The target is a GLPGLI family protein from Chryseobacterium.

Target sequence: MSNNIIYMISKHKVFVISFFTSISIYAQKTNEYRFLAKGQYDSKIYEKLERKDGNKVYLWHKIEETMENNPGIAFTEFHVQINCNTKMSILKSSVTHWRDGTVQKFDDPFNKEVPITDLNSFLGVSYVNHCVK

Starting binder: MSADEALKKIYELLKRLREIEKEEEEGEEDEEELEEEEEELIEELFELFFILMFGEEALEEIRRRRQ

Predicted structure:
Amino acid sequence: MSNNIIYMISKHKVFVISFFTSISIYAQKTNEYRFLAKGQYDSKIYEKLERKDGNKVYLWHKIEETMENNPGIAFTEFHVQINCNTKMSILKSSVTHWRDGTVQKFDDPFNKEVPITDLNSFLGVSYVNHCVK
Amino acid sequence: MSADEALKKIYELLKRLREIEKEEEEGEEDEEELEEEEEELIEELFELFFILMFGEEALEEIRRRRQ
Repeated sequence: MSNNIIYMISKHKVFVISFFTSISIYAQKTNEYRFLAKGQYDSKIYEKLERKDGNKVYLWHKIEETMENNPGIAFTEFHVQINCNTKMSILKSSVTHWRDGTVQKFDDPFNKEVPITDLNSFLGVSYVNHCVK
Repeated sequence: MSADEALKKIYELLKRLREIEKEEEEGEEDEEELEEEEEELIEELFELFFILMFGEEALEEIRRRRQ
């Protein structure tokens, strides 16, 4: 309360400080997973914006598996870089979380940019949202 | 390849990769053969990841990159 809501003297000033707190919360959403889509495979797809650096956008995608469809794997995260100028992407690494707590981490062995051609794919949607809008 | 087929194959590859990790830690198997298998499975794994993330149209580009 005192750190972000202490309005000066009147209710109007308290209301204004509350707006700043709300704006802070919006800013932090860029580092939280948000639901992006239901995948065509009945999985839930999330996206987290890590940072933008010039024309490069760094993201994490998460594919969350249902227990019914995959009793072993809970979710897999993908570290992604999108180049907004070239419309190319690098899938840098994957991190798979098993329901038993095991974590598997792999780097992309190909280490090459791949073009984003399907704008309805997970990377295509992210490209439009962060590069075109 | 259907989405269910891709996800099932990803699951099996990840299971085998966990088994290889255990075998390497125990030091009981031929490490050179295990490393070759692991490398091949990781390549297969990422080809399936590319299909999931970029869509099926990326398959031809993925095949070209393997050559």

All structures and binding changes described here are computed predictions, not measurements.

The first candidate makes D4S/K15L/R66Q in the starting binder, the initial reference. D4 grazes target Y41, K15 lies against target W98, and R66 against target F110. The variant is predicted to be affinity-neutral and is not kept. S4 settles against Y41 and L15 retains W98, while Q66 loosens from F110, so small gains and losses may cancel.

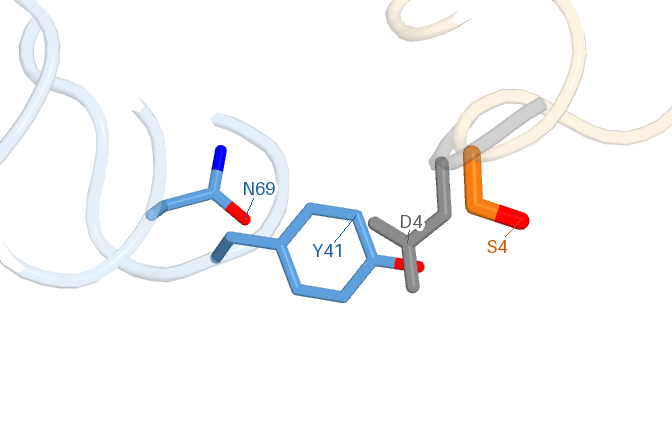
D4S beside target Y41 and N69, with the old side chain gray, the new one orange and target residues blue. These views use one predicted model apiece and draw its polar contacts as dashes; a bond that most other predictions lack is treated as absent in the text.

In L7H/L17I/F46N, the original leucines meet target E65 (lightly) and F106, while F46 nestles among target L91, S93 and residues F106 to F110. The mutations are expected to strongly disfavor complex formation and are dropped. H7 hydrogen-bonds to E65, but I17 loses F106 and N46 retains only target P109. Removing the ring from its broad pocket is the likeliest cause, though it is not tested alone.

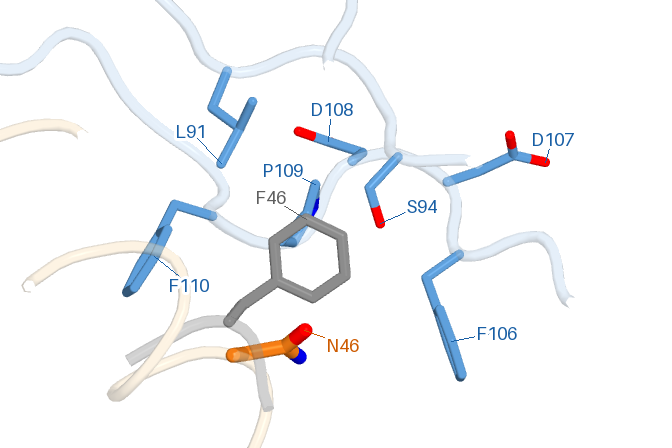
F46N among target L91, S94 and F106 to F110.

F49G removes a ring in binder helix 2 that rests on target F78 and S94. Predicted affinity falls sharply, and the reference stands. G49 only skims target F78 and L91, and the binder's F50 and M53 each lose a contact. Glycine probably both leaves a gap and destabilizes the helix.

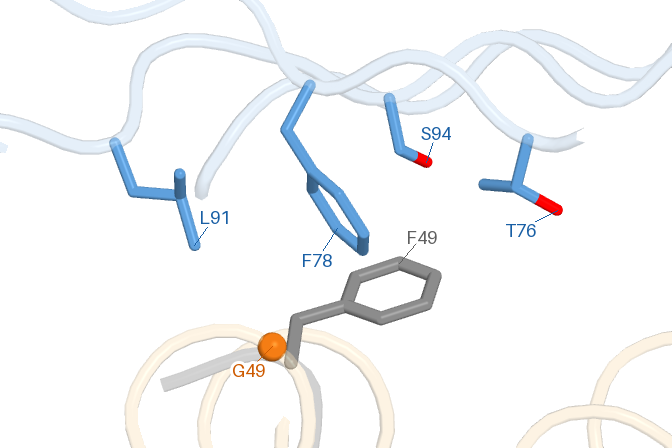
F49G near target T76, F78, L91 and S94.

L14F/R18M/L45F alters two leucines that touch target F106, with L14 also reaching target I73, T96 and Q104, and an arginine salt-bridged to target D100. The variant is modelled as strongly affinity-reducing and is discarded. It cannot be placed reliably on the target, so its contacts are unknown. Crowding by the new rings and loss of the charge pair are both plausible.

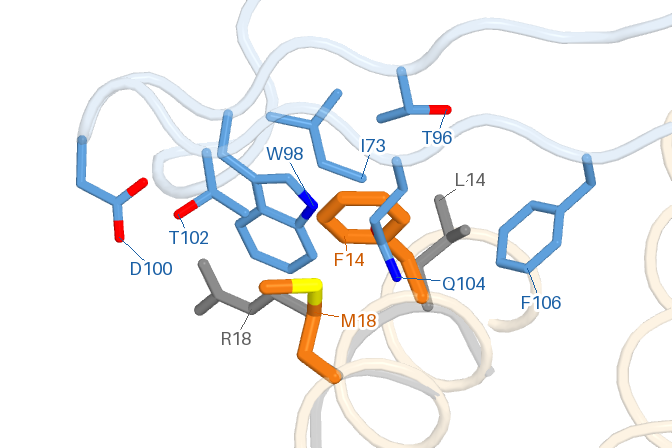
L14F/R18M laid onto the reference pose, near target I73, W98, D100, Q104 and F106.

L52F/M53L/F54G changes the end of helix 2, where L52 touches target I63, M53 sits among target H61, F78, F122 and L123, and F54 meets target S89, V114 and L123. The set is predicted to favor complex formation and becomes the reference. F52 adds contacts with F78 and F122. L53 keeps the backbone hydrogen bonds to F122 and L123 and gains target L91 and S121, while binder Y11 now hydrogen-bonds to target E65. Fuller nonpolar packing at 52 and 53 may outweigh the ring lost at 54, but the contributions cannot be separated.

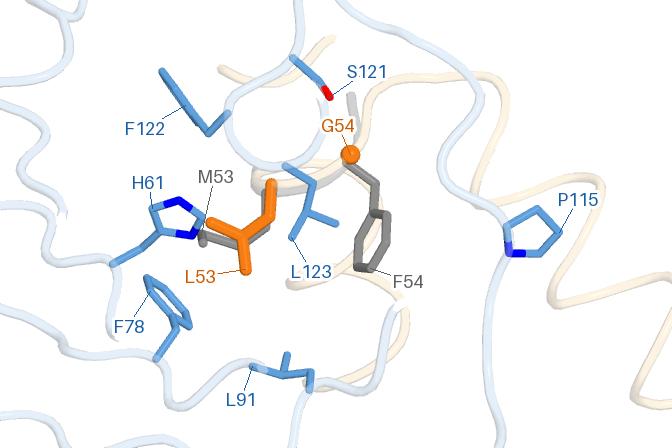
M53L/F54G with target H61, F78, L91 and S121 to L123.

L14A/F49A/F50I trims three side chains: L14 on target I73, T96 and F106; F49 on target F78, L91 and S94; and F50 on target I90, L91, V114 and L123. Computed affinity rises, and all three mutations carry forward. A14 keeps only a backbone hydrogen bond to target Q104, A49 keeps F78, and I50 keeps V114. Binder F46 gains target S94, but the mostly thinner contacts do not explain the improvement. Position 49 evidently can do without a ring here, perhaps because alanine supports a helix better than glycine.

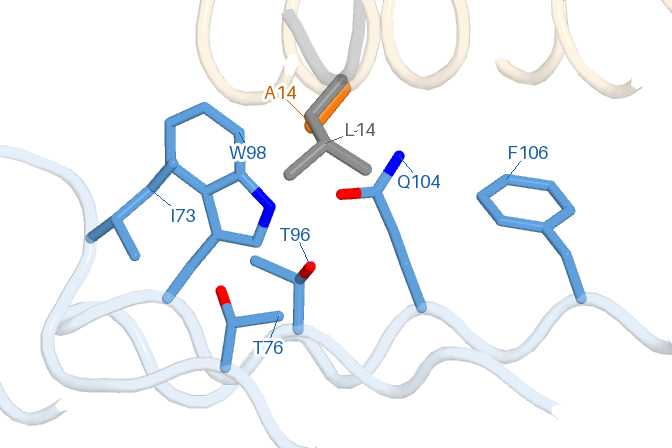
L14A near target I73, T96, Q104 and F106.

In L7F/E47Q/E57D, the original L7 brushes target I63 and E65, E47 rests on target F110, and E57 just reaches target T117. The variant is predicted to be affinity-reducing and is set aside. F7 presses more closely on I63 and E65, and the other two keep their contacts. The loss has no clear structural cause, although a ring could shield the charge of E65 from water.

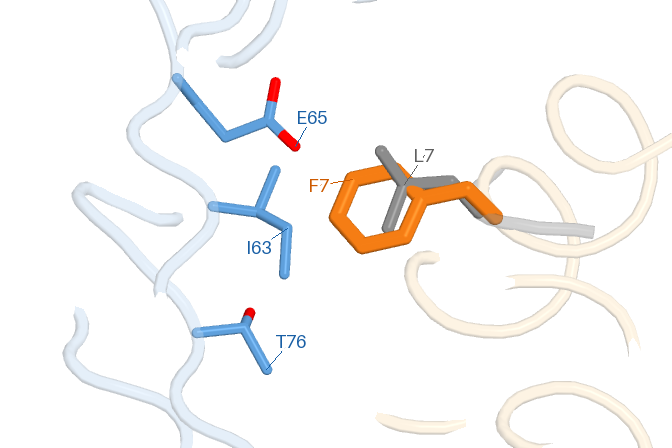
L7F beside target I63, E65 and T76.

E47M/G54T/R65Y replaces the glutamate on target F110, a glycine near target T117, S121 and L123, and an arginine grazing target M88 and E113. It is expected to leave complex formation about unaffected, so the reference stays. M47 and Y65 both touch F110, and T54 hydrogen-bonds to T117 and S121. These bonds may do little more than replace bonds to water.

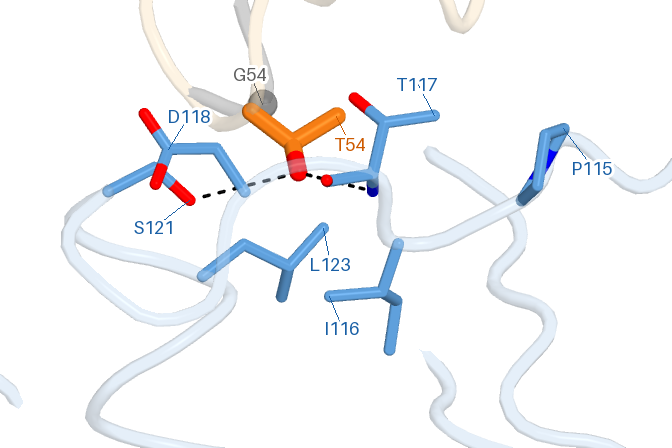
G54T among target P115 to D118, S121 and L123.

L45P replaces a helix 2 leucine in slight contact with target S94 and F106. Modelled affinity drops steeply, and the mutation is rejected. P45 makes no stable contact, and the binder's I42, E43 and F46 each lose one. Proline lacks the amide hydrogen that a helix needs and probably distorts this stretch.

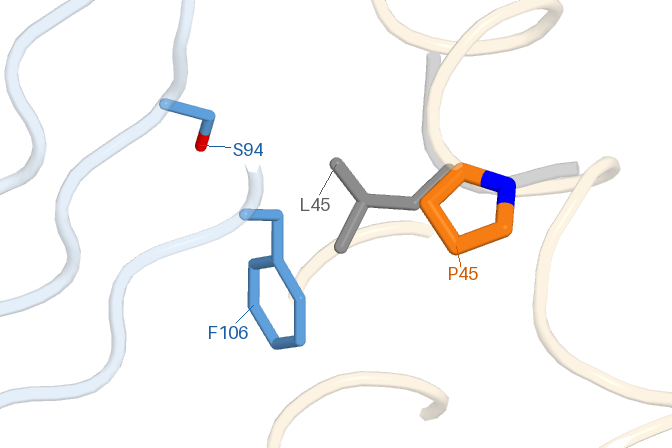
L45P next to target S94 and F106.

R18Q/E43W/F46W changes the arginine paired with target D100, a glutamate on target P109 and F110, and the phenylalanine lodged between target L91 and F106 to F110. The variant is computed to be affinity-reducing and is not adopted. Both tryptophans keep the earlier contacts, and W46 adds hydrogen bonds to target L91 and D108, but Q18 loses the salt bridge. That loss, or the added bulk, may be responsible.

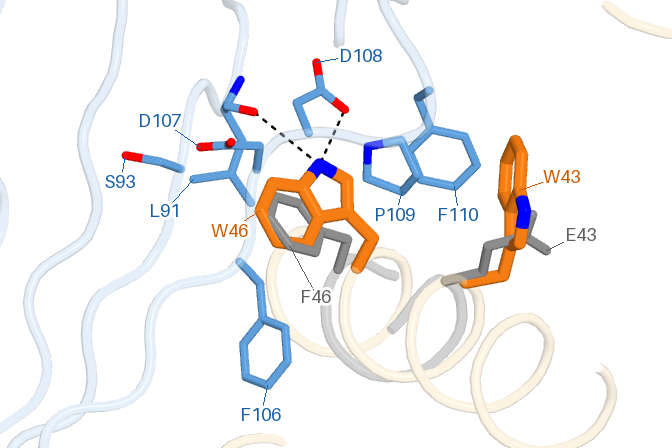
F46W/E43W with target L91, S93 and F106 to F110.

L7Y changes only the leucine that lightly touches target I63 and E65. It is predicted to disfavor complex formation, and leucine remains. Y7 hydrogen-bonds to E65, yet binder F52 loses target F78. As phenylalanine here also appears in a poorer candidate, a ring at 7 may disturb how the binder sits.

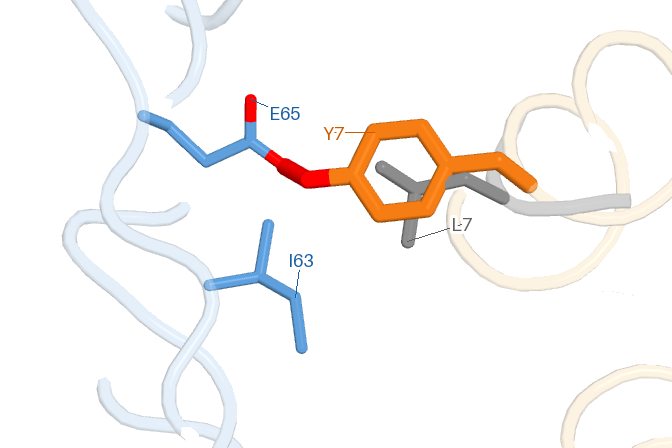
L7Y beside target I63 and E65.

I62F enlarges a helix 3 residue that touches only target V114. Predicted affinity rises, making this the reference. F62 spreads across target F110, K112, E113 and V114, and its backbone hydrogen-bonds to K112. Binder A58 also gains a backbone hydrogen bond to target T117. The flat ring probably covers a stretch of target loop that isoleucine cannot span.

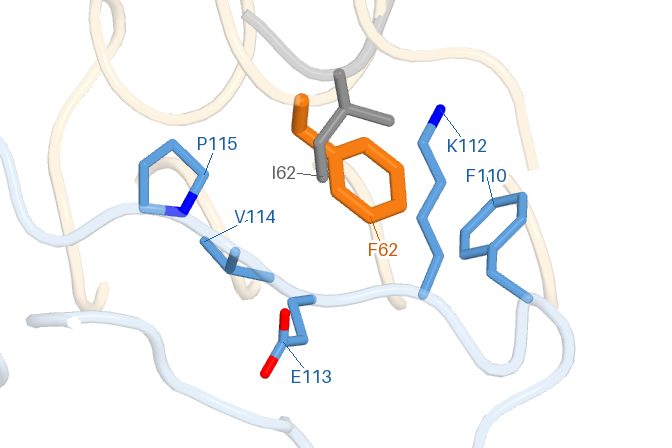
I62F against target F110 and K112 to P115.

Y11V/F46Y/F62I alters the tyrosine bonded to target E65, the phenylalanine beside target L91 and F106, and the ring on the target's F110 to V114 loop. The variant is modelled as affinity-reducing and is dropped. V11 loses E65, I62 retreats to target V114 and P115, and Y46 adds hydrogen bonds to the target backbone. Reversing I62F probably accounts for some of the loss, leaving the other mutations hard to judge.

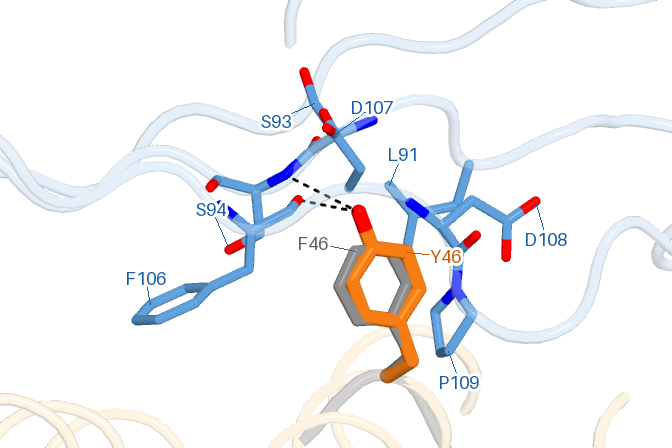
F46Y among target L91, S93, S94 and F106 to P109.

E57Q removes the charge from a helix 3 residue resting on target T117. Complex formation is expected to be essentially unaffected, and the reference is retained. Q57 touches T117 more lightly, suggesting that neither the charge nor this contact contributes much.

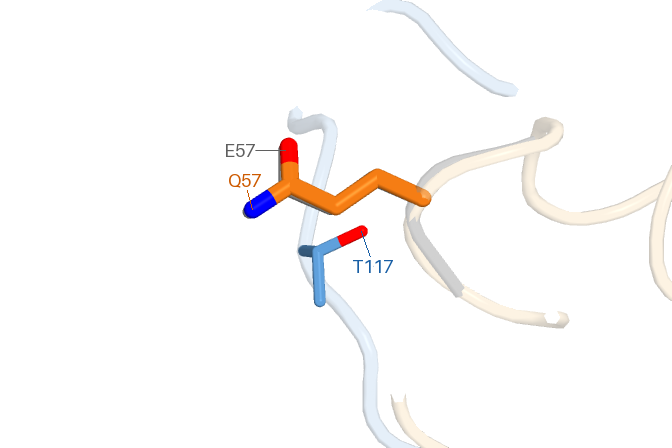
E57Q beside target T117.

R65D reverses the charge of a binder loop residue that touches target M88 and bonds through its backbone to target K112. Computed affinity holds, and arginine stays. D65 keeps the backbone bond and trades M88 for contact with K112, apparently an even exchange.

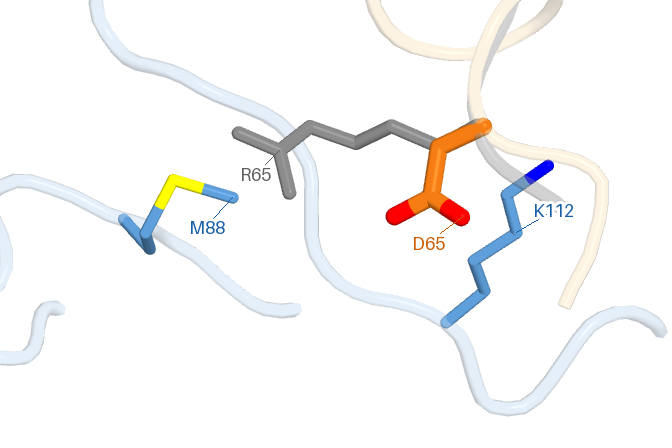
R65D near target M88 and K112.

In A49I/L53V/E57S, the original A49 touches target F78, L53 lies among target H61, F78, L91 and L123, and E57 meets target T117. The variant is predicted to be affinity-neutral and is not kept. I49 gains L91, V53 loses H61 but preserves its backbone bonds, and S57 hydrogen-bonds to T117. This patch seems to tolerate some redistribution of aliphatic bulk.

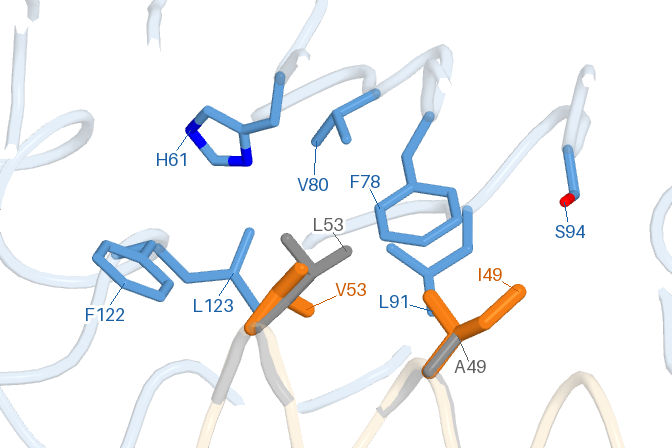
L53V/A49I with target H61, F78, L91, F122 and L123.

The best design carries L14A/F49A/F50I/L52F/M53L/F54G/I62F. It has a confidently modelled interface and is predicted to bind far better than the starting binder.

Final binder: MSADEALKKIYELAKRLREIEKEEEEGEEDEEELEEEEEELIEELFELAIIFLGGEEALEEFRRRRQ

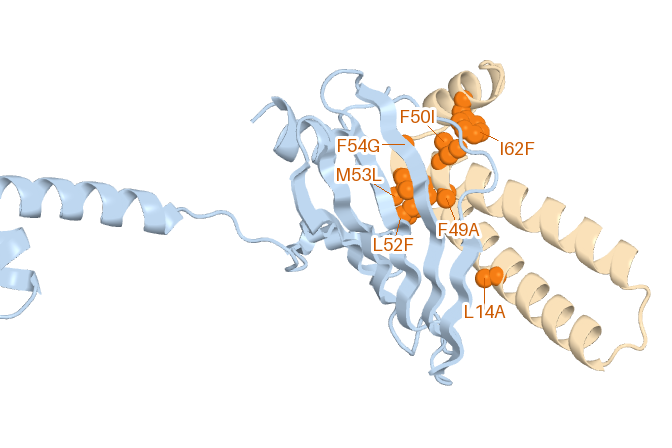
The final complex, with the target pale blue, the binder pale orange and side chains that differ from the start as orange spheres.

The predictions favor a binder with well-placed nonpolar anchors: phenylalanine at 46 between target L91 and F106 to F110, phenylalanine at 52 against target I63, F78 and F122, and an aliphatic residue at 53 whose backbone pairs with target F122 and L123. Phenylalanine at 62, covering the target's F110 to V114 loop, gives the only gain traced to a single mutation. Smaller residues at 14, 49 and 50 are favored as a group. Y11 and R18 appear worth keeping as partners for target E65 and D100, although, like F46, they are never changed alone.

Binder positions 57 and 65 are tolerant, and extra hydrogen bonds bring no dependable gain. The predictions argue against rings at 7, a small polar residue at 46, and glycine at 49 or proline at 45, which probably weaken the helix that carries most of the interface.